Changing a minibinder against a bacterial Rieske subunit

The target is the Rieske iron-sulfur subunit of a bacterial cytochrome bc1 complex.

Target sequence: MPERPTTPSAPSRRTVLGLAGAGSTAALTACAADAPPSTGGGPAPAASGPVDAGALEDLPVGSAVKFDRDDVQAVVSRPDPDTVVAFSPVCPHQGCMVAPQEELYVCPCHSSQFDLTTGEVLAGPAESGLEPYPASVADGRILLG

Starting binder: GYYYYFYYYMNYLIYQRYKRKIAELLKKGLGSPEYRALYKRLKKNHKKYYKKYKKYKKKVKKYYKKPPSYEEYLKEVRKYHQ

Computed backbone of the complex, before any changes:
Amino acid sequence: MPERPTTPSAPSRRTVLGLAGAGSTAALTACAADAPPSTGGGPAPAASGPVDAGALEDLPVGSAVKFDRDDVQAVVSRPDPDTVVAFSPVCPHQGCMVAPQEELYVCPCHSSQFDLTTGEVLAGPAESGLEPYPASVADGRILLG
Amino acid sequence: GYYYYFYYYMNYLIYQRYKRKIAELLKKGLGSPEYRALYKRLKKNHKKYYKKYKKYKKKVKKYYKKPPSYEEYLKEVRKYHQ
Repeated sequence: MPERPTTPSAPSRRTVLGLAGAGSTAALTACAADAPPSTGGGPAPAASGPVDAGALEDLPVGSAVKFDRDDVQAVVSRPDPDTVVAFSPVCPHQGCMVAPQEELYVCPCHSSQFDLTTGEVLAGPAESGLEPYPASVADGRILLG
Repeated sequence: GYYYYFYYYMNYLIYQRYKRKIAELLKKGLGSPEYRALYKRLKKNHKKYYKKYKKYKKKVKKYYKKPPSYEEYLKEVRKYHQ
């Protein structure tokens, strides 16, 4: 029987206060807090470049991992020895976060299932696939962004 | 409702996807250790999902005179799980 995990988790929230304690400038941690100029339609500012998500050799071919660090959330698969493919883990049905389970991505809320390589819906109530996330391999490292 | 039909069709689609993944891998060949390791995992899970599909196929036949199409089923599930 497929499992139906229903336990809601508290999401990570931004709780950094720039006015308490030592006079740290917002240069390192405040880019998102200073970002909403509400210009609409313009491209988002480029971040500082790709995030290193780990060694390629630590991800078996045909497997996937979830990455949630440095304000990047992604699921990353390795379909071939020199290739990685990543997607946003946000399930398009109701926004639950998918995670790898065997050779599939599985949404825990209503059991939508997605292909590791294409992000397409394989089963379940989701009506569209996972959003692509930029990923590449350089010098044996997985880069996201 | 459609509980048994949901799991029957879900496991059928996943079983078919594993069958396709195995076929695609065999076209690449099993010359490398990484592909041989993947092949073993895909075969194991193909068998697992085939067994689940067969289990729910029996339950559907027991509980439904005329099963809906997959699209009719998805309409019902989306109606209650929005």

All structures and effects on binding described here are computed rather than measured.

What happens when the binder takes Y35E/L38V/R41H/R78K, in its second and third helices? Predicted affinity falls. In the starting binder, Y35 hydrogen-bonds to target D80, L38 rests on G62, R41 bonds to S63, E103 and the V61 backbone, and R78 pairs with E127. The variant cannot be placed reliably. Shorter side chains may fail to reach these partners, but no single change can be blamed. The starting design remains the parent, on which the next step builds.

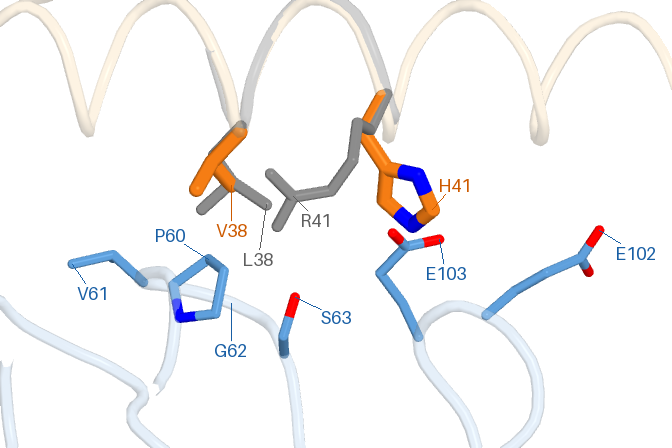
R41H and L38V overlaid on the parent's pose near target V61, G62, S63 and E103, with old side chains gray, new ones orange and target residues blue. Throughout, dashed lines are the polar contacts of just the one model drawn; only those that persist from model to model count as bonds in the text.

How does Y70I, in the third helix, fare? The calculation disfavors it, and it is dropped. The tyrosine only grazes target A123 and G124, and the variant has no dependable pose, so the contacts explain little.

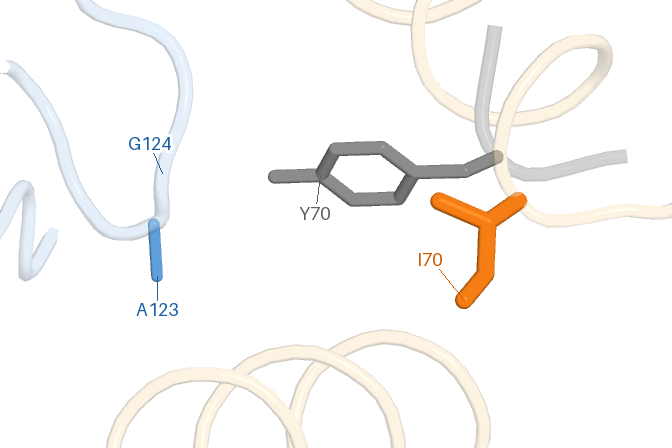
Y70I overlaid on the parent's pose, beside target A123 and G124.

What does E34V do in the second helix? It lowers predicted affinity and is set aside. The glutamate lies against target V61, while the variant's placement is uncertain. Valine branches close to the backbone, which may suit this helical site poorly.

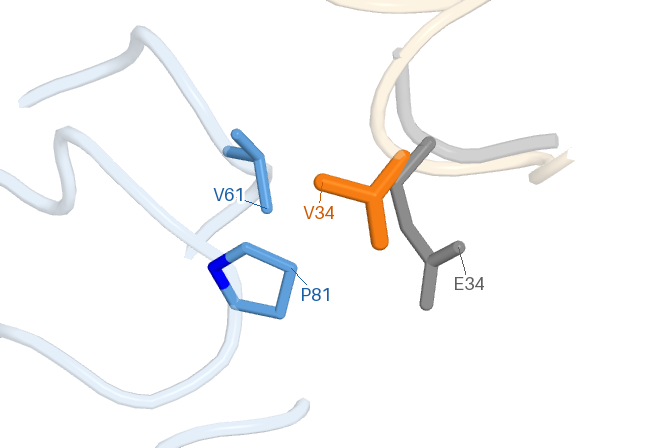
E34V overlaid on the parent's pose, near target V61 and P81.

And L38I/Y56F, in the same helix? The calculation disfavors the pair, so the parent stays. Binder L38 touches target G62, Y56 has no lasting partner, and no clear pose emerges afterward. Isoleucine may fit less well against the glycine, though Y56F could also be responsible.

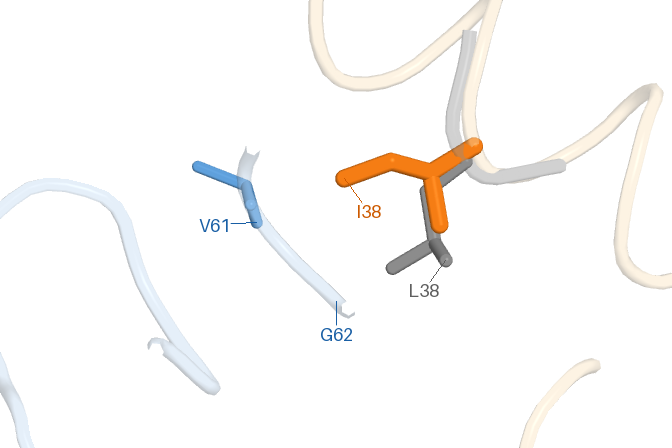
L38I overlaid on the parent's pose, beside target V61 and G62.

What follows from Y49R, also in the second helix? Predicted affinity rises sharply, and this becomes the parent. The tyrosine's hydrogen bond to target E102 gives way to a salt bridge, and the arginine also hydrogen-bonds to Q113. A long, positive side chain probably complements this acidic spot better. Elsewhere, binder I14 gains packing against target L122 and A123, and binder Y18 moves from E103 to the E102 backbone.

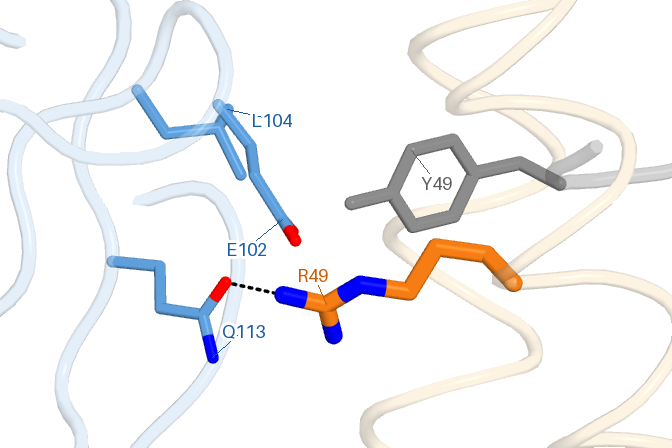
Y49R with target E102, L104 and Q113.

How is V77Y, in the third helix, received? It is favored by the calculation and carried forward. Both side chains lie against target P125, but an aromatic ring plausibly covers proline more fully. Binder R17 also gains a salt bridge to target E120, and binder N45 a hydrogen bond to the E102 backbone, while binder L74 loses contact with G124.

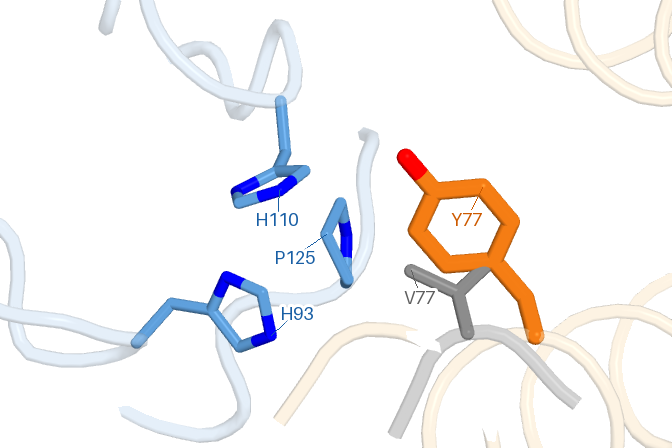
V77Y with target H93, H110 and P125.

What comes of L38W/Y70T/H81T/Q82S, spread over two helices and the tail? Predicted affinity falls steeply, and none is kept. In the parent, L38 meets target G62, Y70 hydrogen-bonds to the G124 backbone, and the H81 backbone bonds to Q94, which binder Q82 only brushes. Threonine may be too short to replace Y70, but without a trustworthy pose the cause stays open.

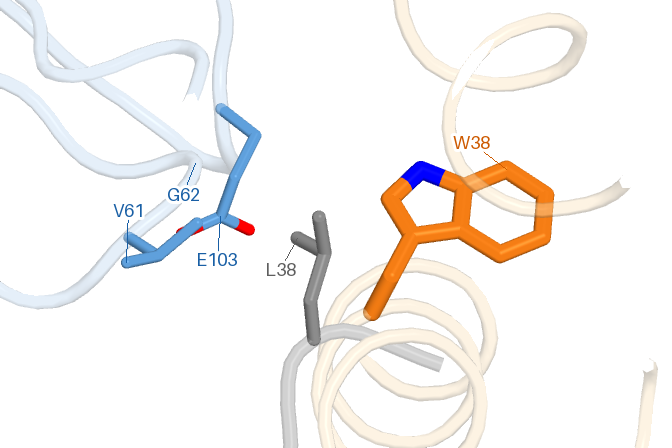
L38W overlaid on the parent's pose, near target V61, G62 and E103.

Where does M10D/R17Y/K65G/K75Y lead? Predicted affinity rises, and all four changes enter the parent. In the first helix, Y17 trades arginine's salt bridges with target D115 and E120 for packing against L104 and D115, still touching L122. Binder D10 gives up methionine's contacts with target S111 and Q113, keeps A123 and hydrogen-bonds to the G124 backbone. Positions 65 and 75 make no stable contact. The binder shifts, bringing its Y73 and Y77 onto G124 and separating its K21 from D115. A ring may suit the target's two leucines, but this step does not isolate it.

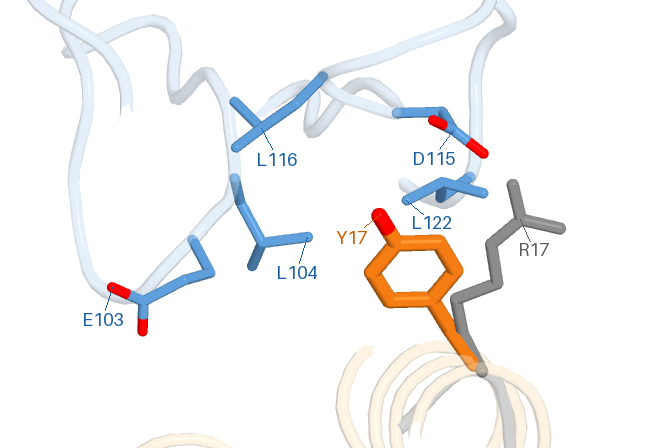
R17Y near target L104, D115 and L122, with the old binder overlaid on the new pose.

What is the effect of A23K in the first helix? Predicted affinity holds about level, and the parent stays. Although the pose moves, neither side chain engages the target consistently, which may be why the added charge matters little.

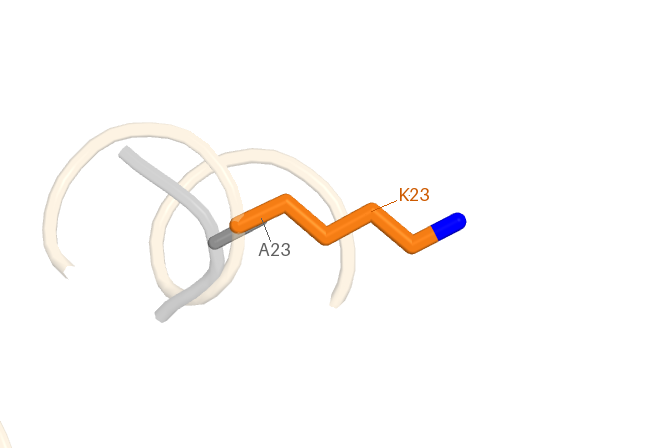
A23K, with no target residue close enough to draw.

What about K52E in the second helix? The calculation strongly disfavors it, so lysine stays. K52 has no steady partner and the variant no reliable pose, leaving the contacts uninformative. One possibility is that reversing the charge weakens longer-range attraction to target E102 and E103.

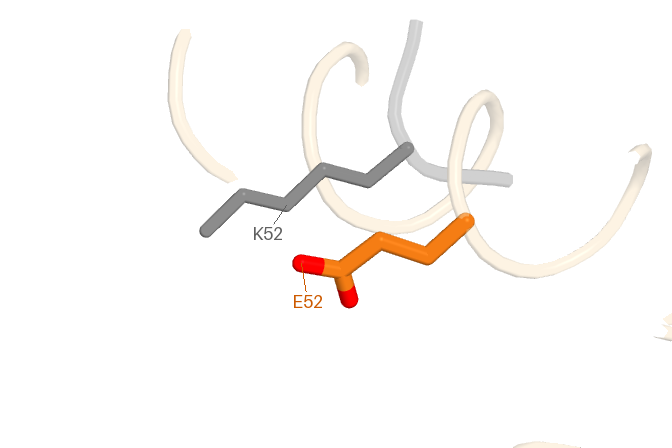
K52E overlaid on the parent's pose, with no target residue in drawing range.

How does E71L in the third helix compare? Predicted affinity is essentially unchanged, and the change is not adopted. A faint contact with target S9 disappears. The pose shifts and the backbone of binder H81 gains a hydrogen bond to target H93, without evident benefit.

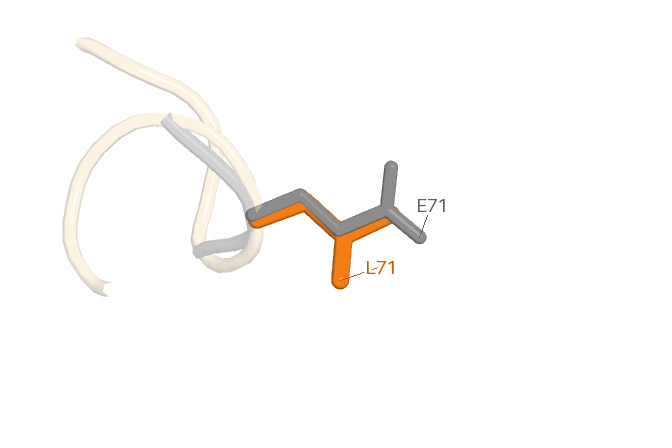
E71L with the old binder overlaid on the new pose and no target residue in drawing range.

What does R20M bring to the first helix? Predicted affinity drops a long way, and the parent is retained. The arginine only skims target D115, and the variant cannot be positioned with confidence. So light a contact hardly explains the loss, though positive charge near target D80 and D115 may matter.

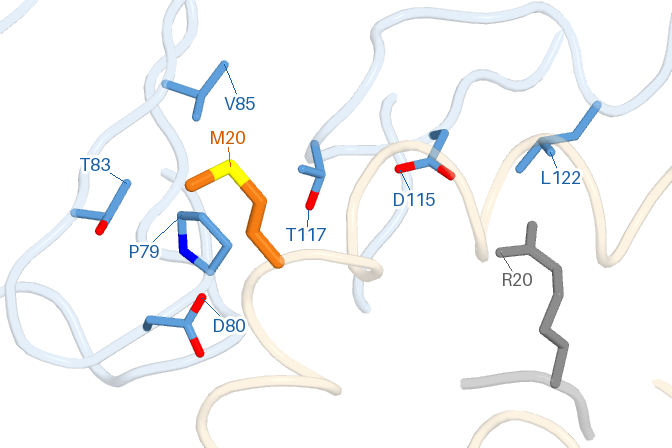
R20M overlaid on the parent's pose, near target D80, D115 and L122.

How does L13R/L38S/R41G/R78S, spanning all three helices, turn out? It is heavily disfavored by the calculation and discarded. Glycine removes binder R41's bonds to target V61, S63 and E103, S38 scarcely reaches G62, and binder position 78 loses its salt bridge to E127. Position 13 exchanges packing on target A123 for packing and a backbone hydrogen bond at L122. In the shifted pose, binder E34 pairs with the target's own R78 and binder L42 meets E103, but binder Y73 releases G124. The lost arginine bonds probably outweigh the gains, though the changes cannot be separated.

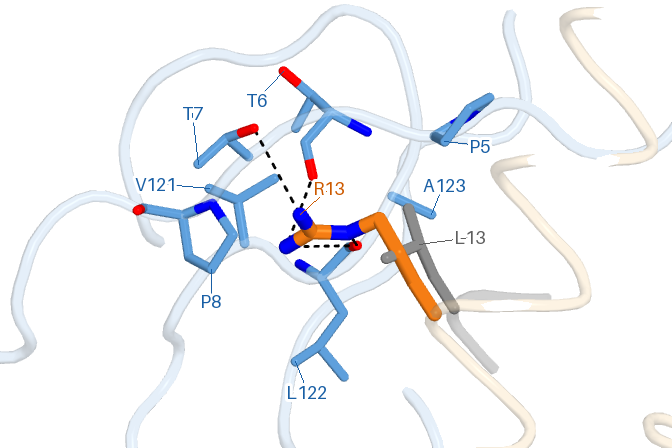
L13R with target V121, L122, A123 and the stretch from P5 to P8.

What happens with E34S in the second helix? Predicted affinity stays about the same, and the parent keeps glutamate. Serine still touches target V61 despite a shift in pose. This suggests that the earlier result with valine reflects its shape or nonpolar character more than the missing charge.

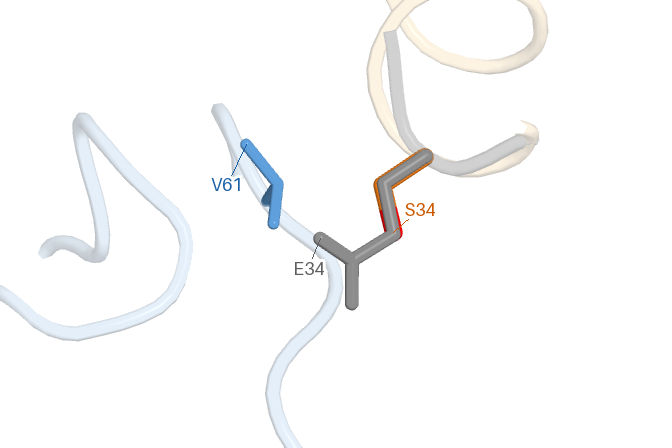
E34S beside target V61, with the old binder overlaid on the new pose.

What results from P67L/E76L, in a loop and the third helix? The calculation favors the pair, and both join the parent. Neither position holds a steady target contact before or after. Binder H81 gains a backbone hydrogen bond to target H93, but that also appears with E71L, to no advantage. The contacts therefore leave the gain unexplained; an effect on how the third helix sits is possible.

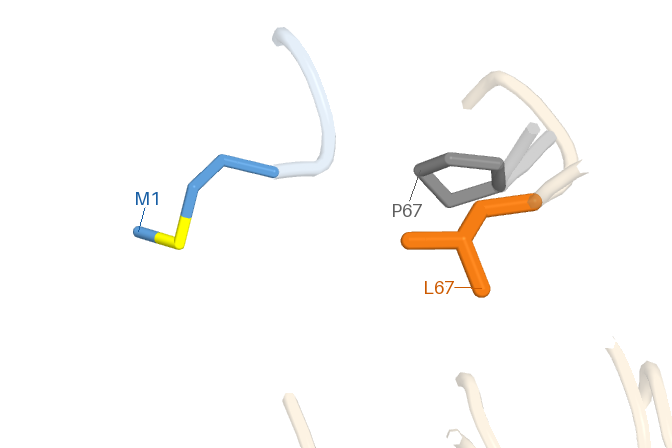
P67L with target M1.

And how does L38Y fare in the second helix? Predicted affinity hardly moves, so leucine stays. Tyrosine preserves the contact with target G62 and adds V61. The site appears to have room for a ring without rewarding one.

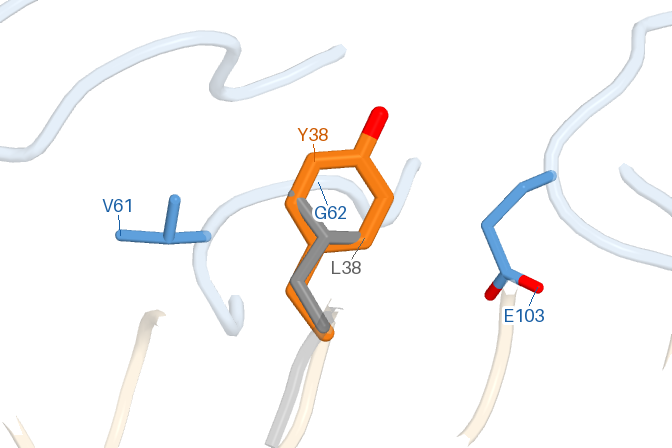
L38Y with target V61, G62 and E103.

The best design carries M10D/R17Y/Y49R/K65G/P67L/K75Y/E76L/V77Y, and its predicted affinity is far above that of the start.

Final binder: GYYYYFYYYDNYLIYQYYKRKIAELLKKGLGSPEYRALYKRLKKNHKKRYKKYKKYKKKVKKYYGKLPSYEEYLYLYRKYHQ

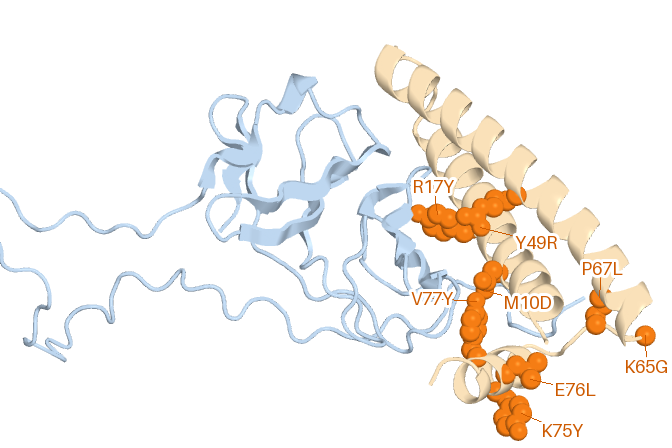
The final complex, with the target pale blue, the binder pale orange and side chains that differ from the start as orange spheres.

Against this target, the predictions favor positive and polar side chains around its E102 and E103, supplied by binder R41, N45, K48 and especially R49. They favor nonpolar or aromatic side chains at binder positions 13, 14 and 17, over target L104, L122 and A123, and a tyrosine ring at 77 against target P125. At the edges of the modelled interface, binder K28 and Y35 engage target D80, while binder Y73, R78 and H81 meet target G124, E127 and H110, respectively.

The predictions disfavor replacing binder R20 with methionine, K52 with glutamate or Y70 with isoleucine, although these residues show little direct contact when changed alone. Binder position 34 tolerates serine but not valine. Position 38 accepts leucine or tyrosine, while its other replacements, like those of binder R41 and R78, appear only in disfavored combinations.